# Side-chain swaps in a nanobody against a phage portal protein

The nanobody covered a patch of loops and short strands, with a little helix at one edge, that mixed acidic, aromatic and aliphatic side chains. This surface belongs to the portal protein of an unclassified Caudoviricetes phage, and the sequence may be just one domain. All structures and binding effects here were computed, and none were measured.

Target: MANNLLDCVKQVYSNMSTPLNIYRAKVLSTSPIKCECLHNRKLVLSGNIIDVPKHIESISEGDTIYLMPYDDGQRYFMLGILGG

Starting nanobody: QVQLQESGGGLVQAGGSLRLSCAASERTSSLPVMGWFRQGPGKEREFAAAIGSFRGSTYYADSVKGRFTISRDNDKNTVYLQMNSLKPDDTAVYYCAASSLFLPSSGFDPDNFDYWGQGTQVTVSS

Computed backbone of the complex, before any changes:
């Protein structure tokens, strides 16, 4: 019992200390979607690994978008588009 | 501020095996990607293997697939590279590297890694 609870707490703590950040990216193209990470401009993400939720209806070149990495960085969820 | 220290390099006959170790100064579970690059004489530094922190997913360059195995021991803050069936073409300085970002498999370029070890020489003789 104690080992299972301790292992669970260790896993949660390790995940909290992992730098899971929301990435800002600039849209380079829309068909297919490509974007470059503003934190690391050499990192370009292709649309086949970017999940776009249905409520985001249009994306334009030059937009700044917010992405959340998952699956060890092999997939990204689009959280939104910077307004204004 | 992440310090990486490689060990385990050396001279080995073709067909032999070596195991490299990379000790990290911070928890390996808090480094999104850790991996190994290598630089042969007169060549650019190239990707060999990587391991992700969340699921422990492993990735390999085609030139080492099936022969090299990357693994991680989070309790010891250490990443390992088990190299089997070594060939003279595997002769290189092997570098441990870590990224502060999660990376897609297409992004395992040296420019996307923030922290680097000093390197350890592996020499495979025929």
């Amino acid at each position: 019992m104690a080992n299972n609870l301790l292992d669970c707490v260790k896993q949660v703590y390790s995940n909290m200390s992992t730098p899971l950040n929301i990435y800002r990216a600039k849209v380079l193209s829309t068909s297919p979607i490509k974007c470059e990470c503003l934190h690391n401009r050499k990192l370009v993400l292709s649309g086949n690994i970017i999940d776009v939720p249905k409520h985001i209806e249009s994306i334009s070149e030059g937009d700044t978008i917010y992405l959340m990495p998952y699956d060890d960085g092999q997939r990204y969820f689009m959280l939104g588009i910077l307004g204004g | 501020q992440v310090q990486l220290q490689e060990s385990g390099g050396g001279l080995v006959q073709a067909g032999g095996s070596l195991r490299l170790s990379c000790a990290a100064s911070e928890r390996t579970s808090s480094l999104p990607v850790m991996g190994w690059f290598r630089q042969g004489p007169g060549k650019e530094r190239e990707f060999a293997a990587a391991i992700g922190s969340f699921r422990g997913s492993t990735y390999y360059a085609d030139s080492v697939k099936g022969r090299f195995t990357i693994s991680r021991d989070n309790d010891k803050n250490t990443v390992y590279l088990q190299m089997n069936s070594l060939k003279p073409d595997d002769t290189a300085v092997y570098y441990c590297a870590a990224s502060s970002l999660f990376l897609p498999s297409s992004g395992f370029d040296p420019d996307n890694f923030d922290y680097w070890g000093q390197g350890t020489q592996v020499t495979v003789s025929s």

Numbering runs sequentially along each chain, without an antibody scheme. Each step was made on, and compared with, the working design, meaning the best one so far.

## 1. Leu101 to Phe

Swapping Leu101 to Phe in the binder's CDR3 ranked better, and Phe101 was kept. Both side chains rested against the target's Tyr23 and His39, but a flat ring may fit those aromatic neighbours more closely. The gain came despite binder Phe102 losing a backbone hydrogen bond to target Tyr76.

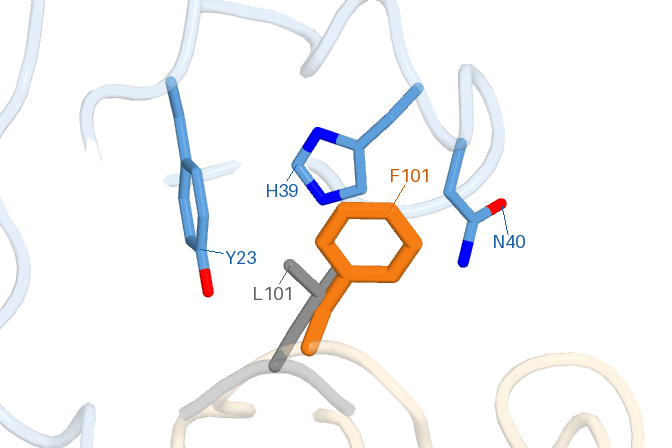
Leu101 to Phe beside Tyr23, His39 and Asn40, with the old side chain gray, the new one orange and target residues blue. Here and below, any dashes link polar atoms that lie close in one sampled model; a bond that most other predictions lack is treated as absent in the text.

## 2. Phe108 to Asn

Phe108 to Asn, also in CDR3, was predicted to impair binding and was dropped. Phe had only grazed target Gln74, and Asn made no lasting contact. So little was lost at the interface that the ring may instead have supported the binder's own loop.

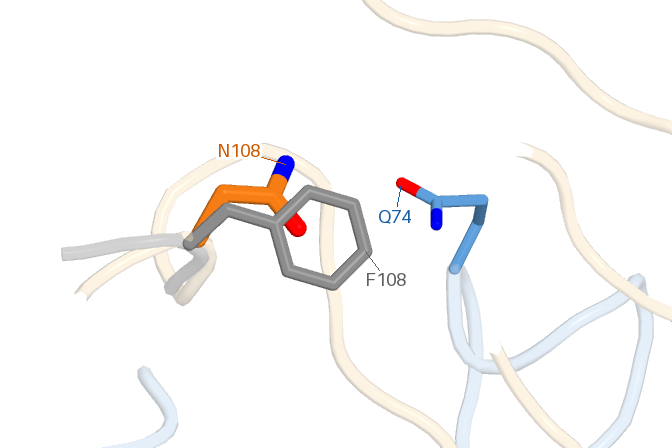
Phe108 to Asn near target Gln74.

## 3. Phe54 to Met

In CDR2, Phe54 to Met gave a predicted gain and joined the working design. Met kept the backbone hydrogen bond to target Asp72 and added packing against Tyr70 and Asp72, perhaps because a flexible chain could settle where a ring could not. Binder Ser53 also gained a backbone hydrogen bond to Asp72, while binder Arg55 stopped packing against it.

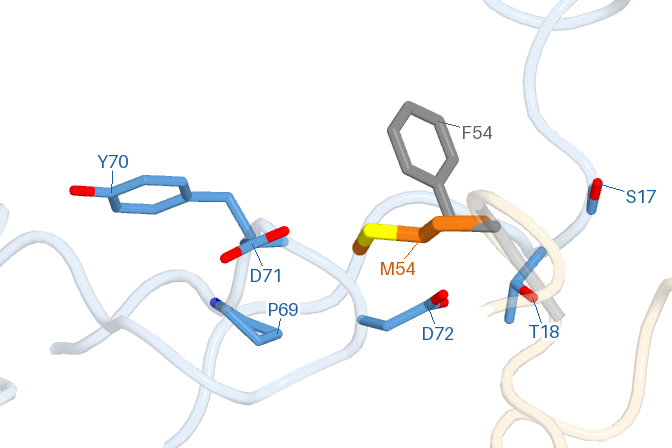
Phe54 to Met with target Tyr70, Asp72 and their neighbours.

## 4. Pro104 to Trp

Predicted affinity fell sharply when Pro104 in CDR3 became Trp, so Pro stayed. It had nestled against the target's hydrophobic Leu43, Leu45 and Ile49. The variant could not be placed reliably, suggesting that this spot needed proline's compact shape, its rigid backbone, or both.

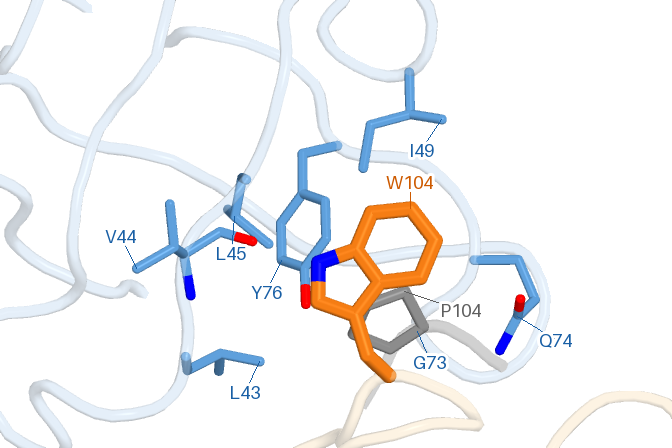
Pro104 to Trp near target Leu43, Leu45, Ile49 and Tyr76.

## 5. Phe102 to Ile

Phe102 to Ile in CDR3 ranked far worse and was discarded. The ring had lain across target Thr18, Pro69, Asp72 and Gly73, with a backbone hydrogen bond to Tyr23. No dependable complex emerged with Ile, whose short, branched chain probably could not cover the same ground.

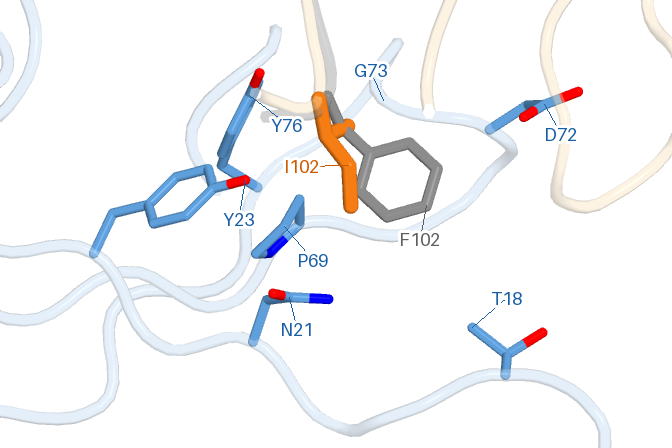
Phe102 to Ile among target Thr18, Tyr23, Pro69, Asp72 and Gly73.

## 6. Phe101 to His

Changing Phe101 to His left predicted binding about level, and Phe remained. His met the same target residues, Tyr23 and His39, so a smaller, more polar ring apparently served about as well.

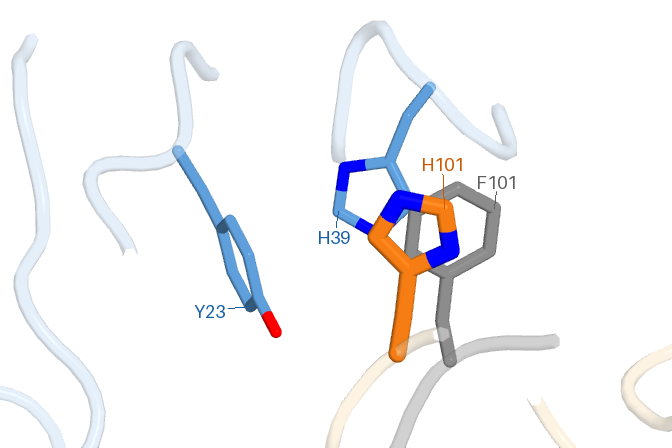
Phe101 to His against target Tyr23 and His39.

## 7. Ser105 to Thr

Ser105 to Thr in CDR3 ranked about the same and was not adopted. Either residue made a backbone hydrogen bond to target Gln74, a contact that an extra methyl group need not disturb.

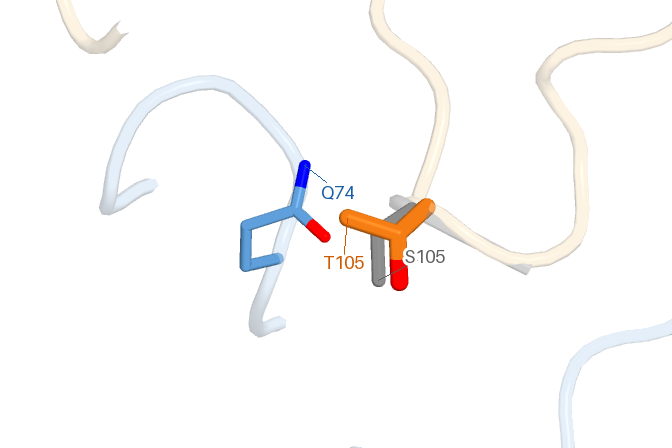
Ser105 to Thr beside target Gln74.

## 8. Pro104 to Gly

Replacing Pro104 with Gly brought a large predicted loss and was rejected. Gly had no side chain to offer target Leu43, Leu45 and Ile49, and the binding position became uncertain. With both a larger and a smaller residue faring badly, proline likely supplied a close fit and a fixed bend.

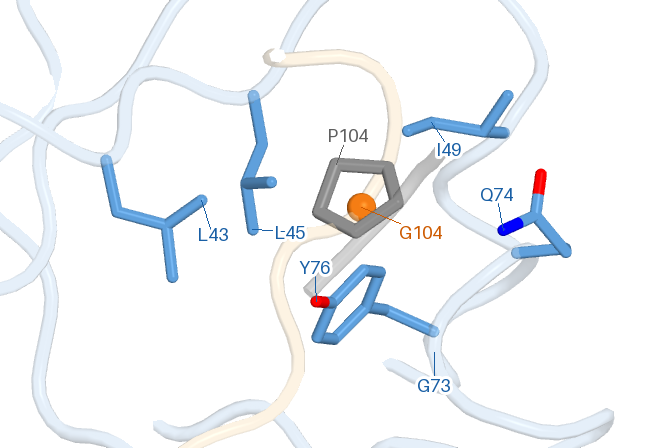
Pro104 to Gly near target Leu43, Leu45 and Ile49.

## 9. Ser29 to Arg

In CDR1, Ser29 to Arg made little predicted difference, so Ser stayed. A backbone hydrogen bond to target Thr18 gave way to a glancing contact with Ser17. This edge of the interface seemed to contribute little.

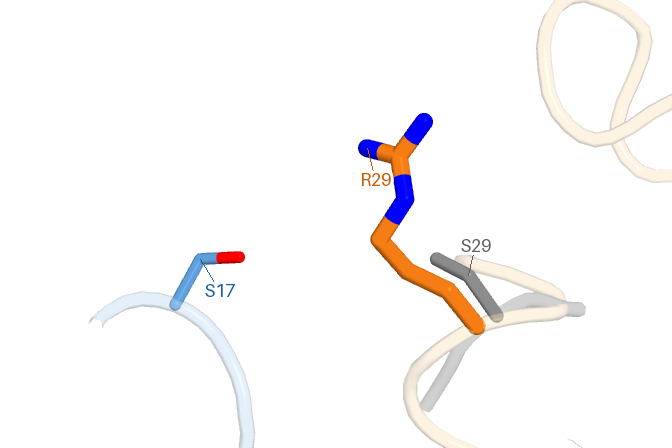
Ser29 to Arg near target Ser17.

## 10. Swaps at 55, 101, 102 and 105

Arg55 to Phe in CDR2, with Phe101 to Ile, Phe102 to Met and Ser105 to Ala in CDR3, ranked far worse. The set gave no trustworthy complex and was dropped. It removed the charge that had paired with target Asp71 and both rings from the region around Tyr23 and Pro69, and altered the binder residue bonded to Gln74. No single swap could be blamed.

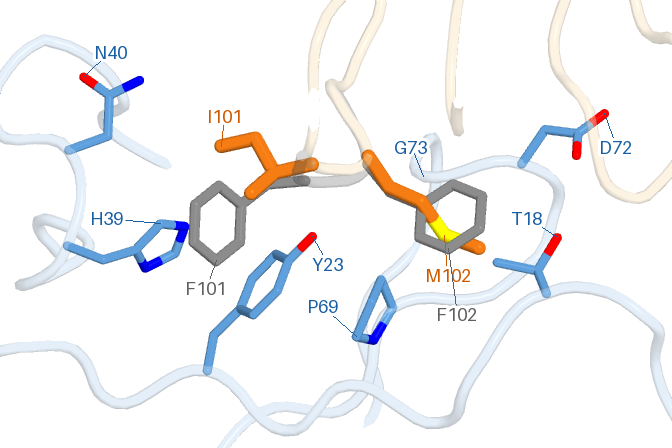
Phe102 to Met and Phe101 to Ile near target Tyr23, His39 and Pro69.

## 11. Gly107 to Ser

Gly107 to Ser in CDR3 was predicted to improve binding and was carried forward. Both residues only brushed target Leu43, but binder Ser105 gained a further hydrogen bond to target Gln74. Ser may have helped indirectly by making the loop less flexible.

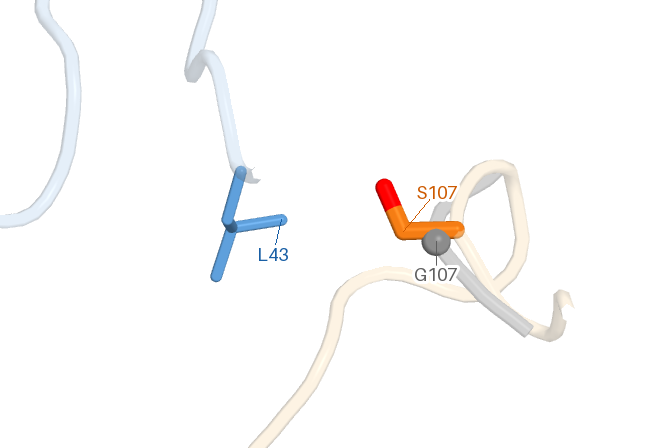
Gly107 to Ser near target Leu43.

## 12. Swaps at 52, 56, 103 and 111

Gly52 to Arg and Gly56 to Arg in CDR2, plus Leu103 to Trp and Asp111 to Gln in CDR3, were expected to hurt badly and were discarded. The glycines had sat by target Asp72, Leu103 had touched Leu43 and bonded to Gln74, and Asp111 had formed a salt bridge with Lys42. The variant had no reliable placement. Crowding and the lost charge pair were both plausible causes, but could not be separated.

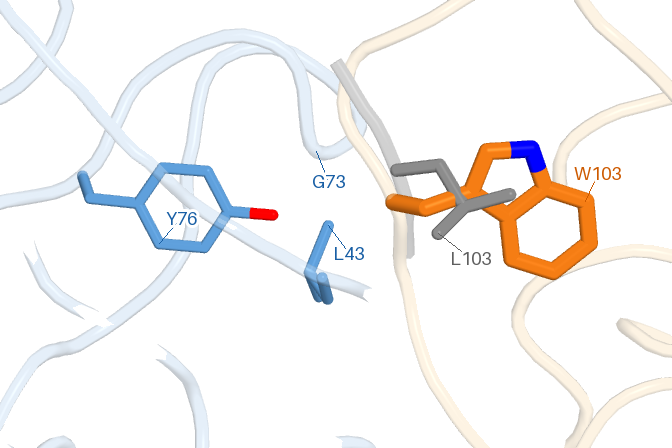
Leu103 to Trp near target Leu43, Gly73 and Tyr76.

## 13. Ser57 to Arg

Predicted affinity fell with Ser57 to Arg in CDR2, and Ser was retained. Arg kept the backbone hydrogen bond to target Asp72 and added packing and a salt bridge with Asp71, but lost serine's other hydrogen bond to Asp72. A short, well-placed hydroxyl was apparently worth more than another charge pair.

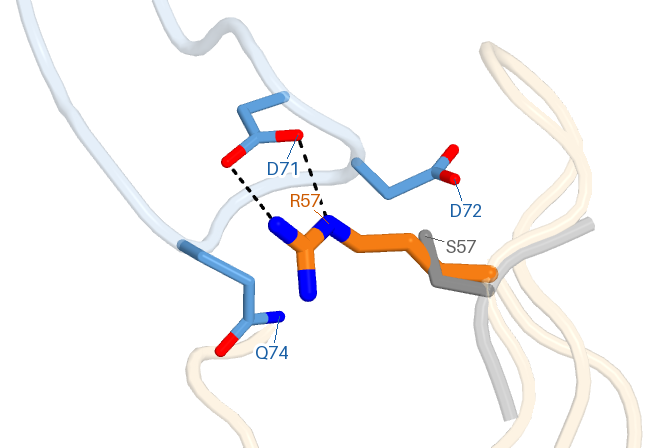
Ser57 to Arg with target Asp71, Asp72 and Gln74.

## 14. Swaps at 32, 55, 56 and 103

Pro32 to Lys in CDR1, Arg55 to Lys and Gly56 to Asp in CDR2, and Leu103 to Met in CDR3 together ranked better, and all entered the working design. Lys32 lightly touched target Asn21, where Pro had made no stable contact. Lys55 preserved the salt bridge with Asp71 and added packing against it, and both it and Asp56 kept backbone hydrogen bonds to Asp72. Met103 held leucine's contacts with Leu43 and Gln74. Existing interactions survived, though the gain could not be assigned to one swap.

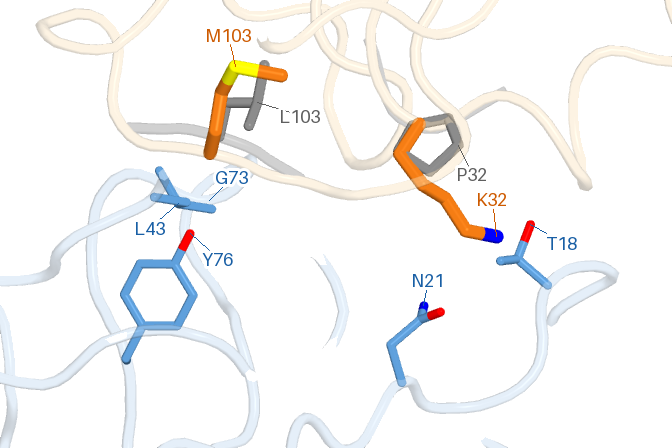
Leu103 to Met and Pro32 to Lys, with target Leu43, Asn21 and nearby residues.

## 15. Swaps at 52, 53, 55 and 107

Gly52 to Tyr, Ser53 to Phe and Lys55 to Tyr in CDR2, with Ser107 to Asp in CDR3, caused a large predicted loss and were not kept. No convincing complex formed. Bulky rings may have crowded the turn around target Asp72, the charge facing Asp71 was gone, and an acid now stood near hydrophobic Leu43. Any of these could have contributed.

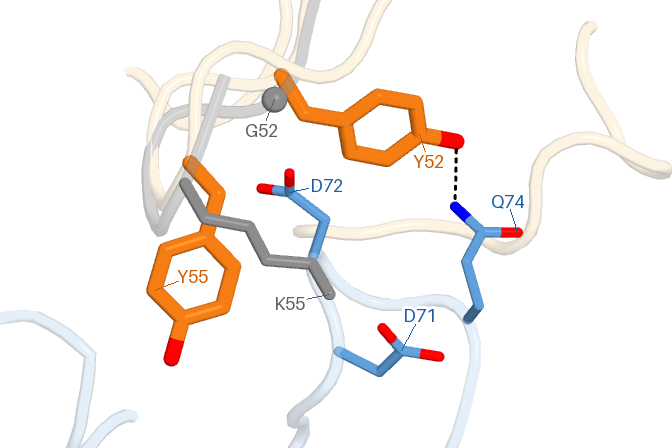
Lys55 to Tyr and Gly52 to Tyr near target Asp71, Asp72 and Gln74.

## 16. Phe101 to Pro

Phe101 to Pro ranked far worse, leaving Phe in place. Leu, Phe and His had all reached target Tyr23 and His39, whereas the Pro variant could not be positioned with confidence. Proline probably fell short of that pair and distorted the backbone beside binder Phe102.

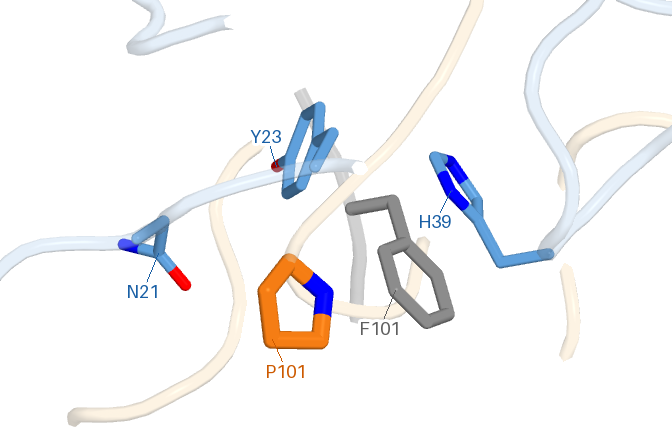
Phe101 to Pro, laid onto the earlier design's pose, with target Asn21, Tyr23 and His39.

## What the target wants from a binder

The best design was the one from step 14, which ranked far better than the start and had a confidently predicted interface. It carried Lys32, Met54, Lys55, Asp56, Phe101, Met103 and Ser107.

Final nanobody: QVQLQESGGGLVQAGGSLRLSCAASERTSSLKVMGWFRQGPGKEREFAAAIGSMKDSTYYADSVKGRFTISRDNDKNTVYLQMNSLKPDDTAVYYCAASSFFMPSSSFDPDNFDYWGQGTQVTVSS

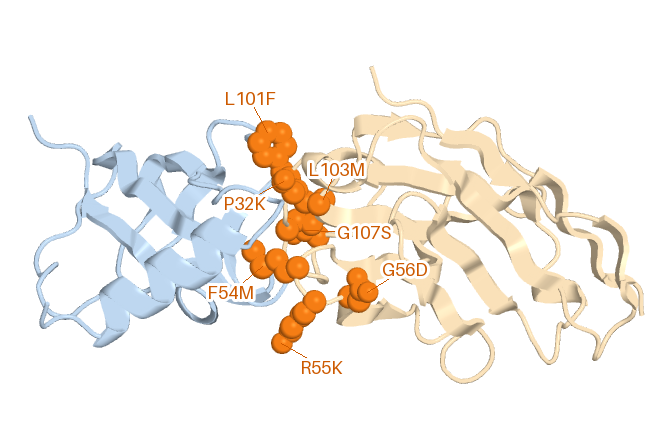
The final complex, with the target pale blue, the binder pale orange and the changed side chains as orange spheres.

In CDR3, the predictions favored a ring at 101 against target Tyr23 and His39, Phe102 over Pro69 and Gly73, and Pro104 on the hydrophobic patch around Leu45 and Ile49. Leu or Met suited position 103, and Ser or Thr suited 105, both bonding through the backbone to target Gln74. Ser was preferred to Gly at 107, and Phe to Asn at 108. Binder Asp111 and Asn112 remained paired with target Lys42 and Asn40, though neither was tested alone.

In CDR2, the predictions favored residues 53 to 57 wrapping target Asp72 in backbone hydrogen bonds, with flexible Met at 54, a positive charge at 55 facing Asp71, and small, polar Ser at 57. They argued against Pro at 101, Ile at 102, Trp or Gly at 104, Arg at 57 and, on evidence from combined swaps only, added bulk at 52 and 53.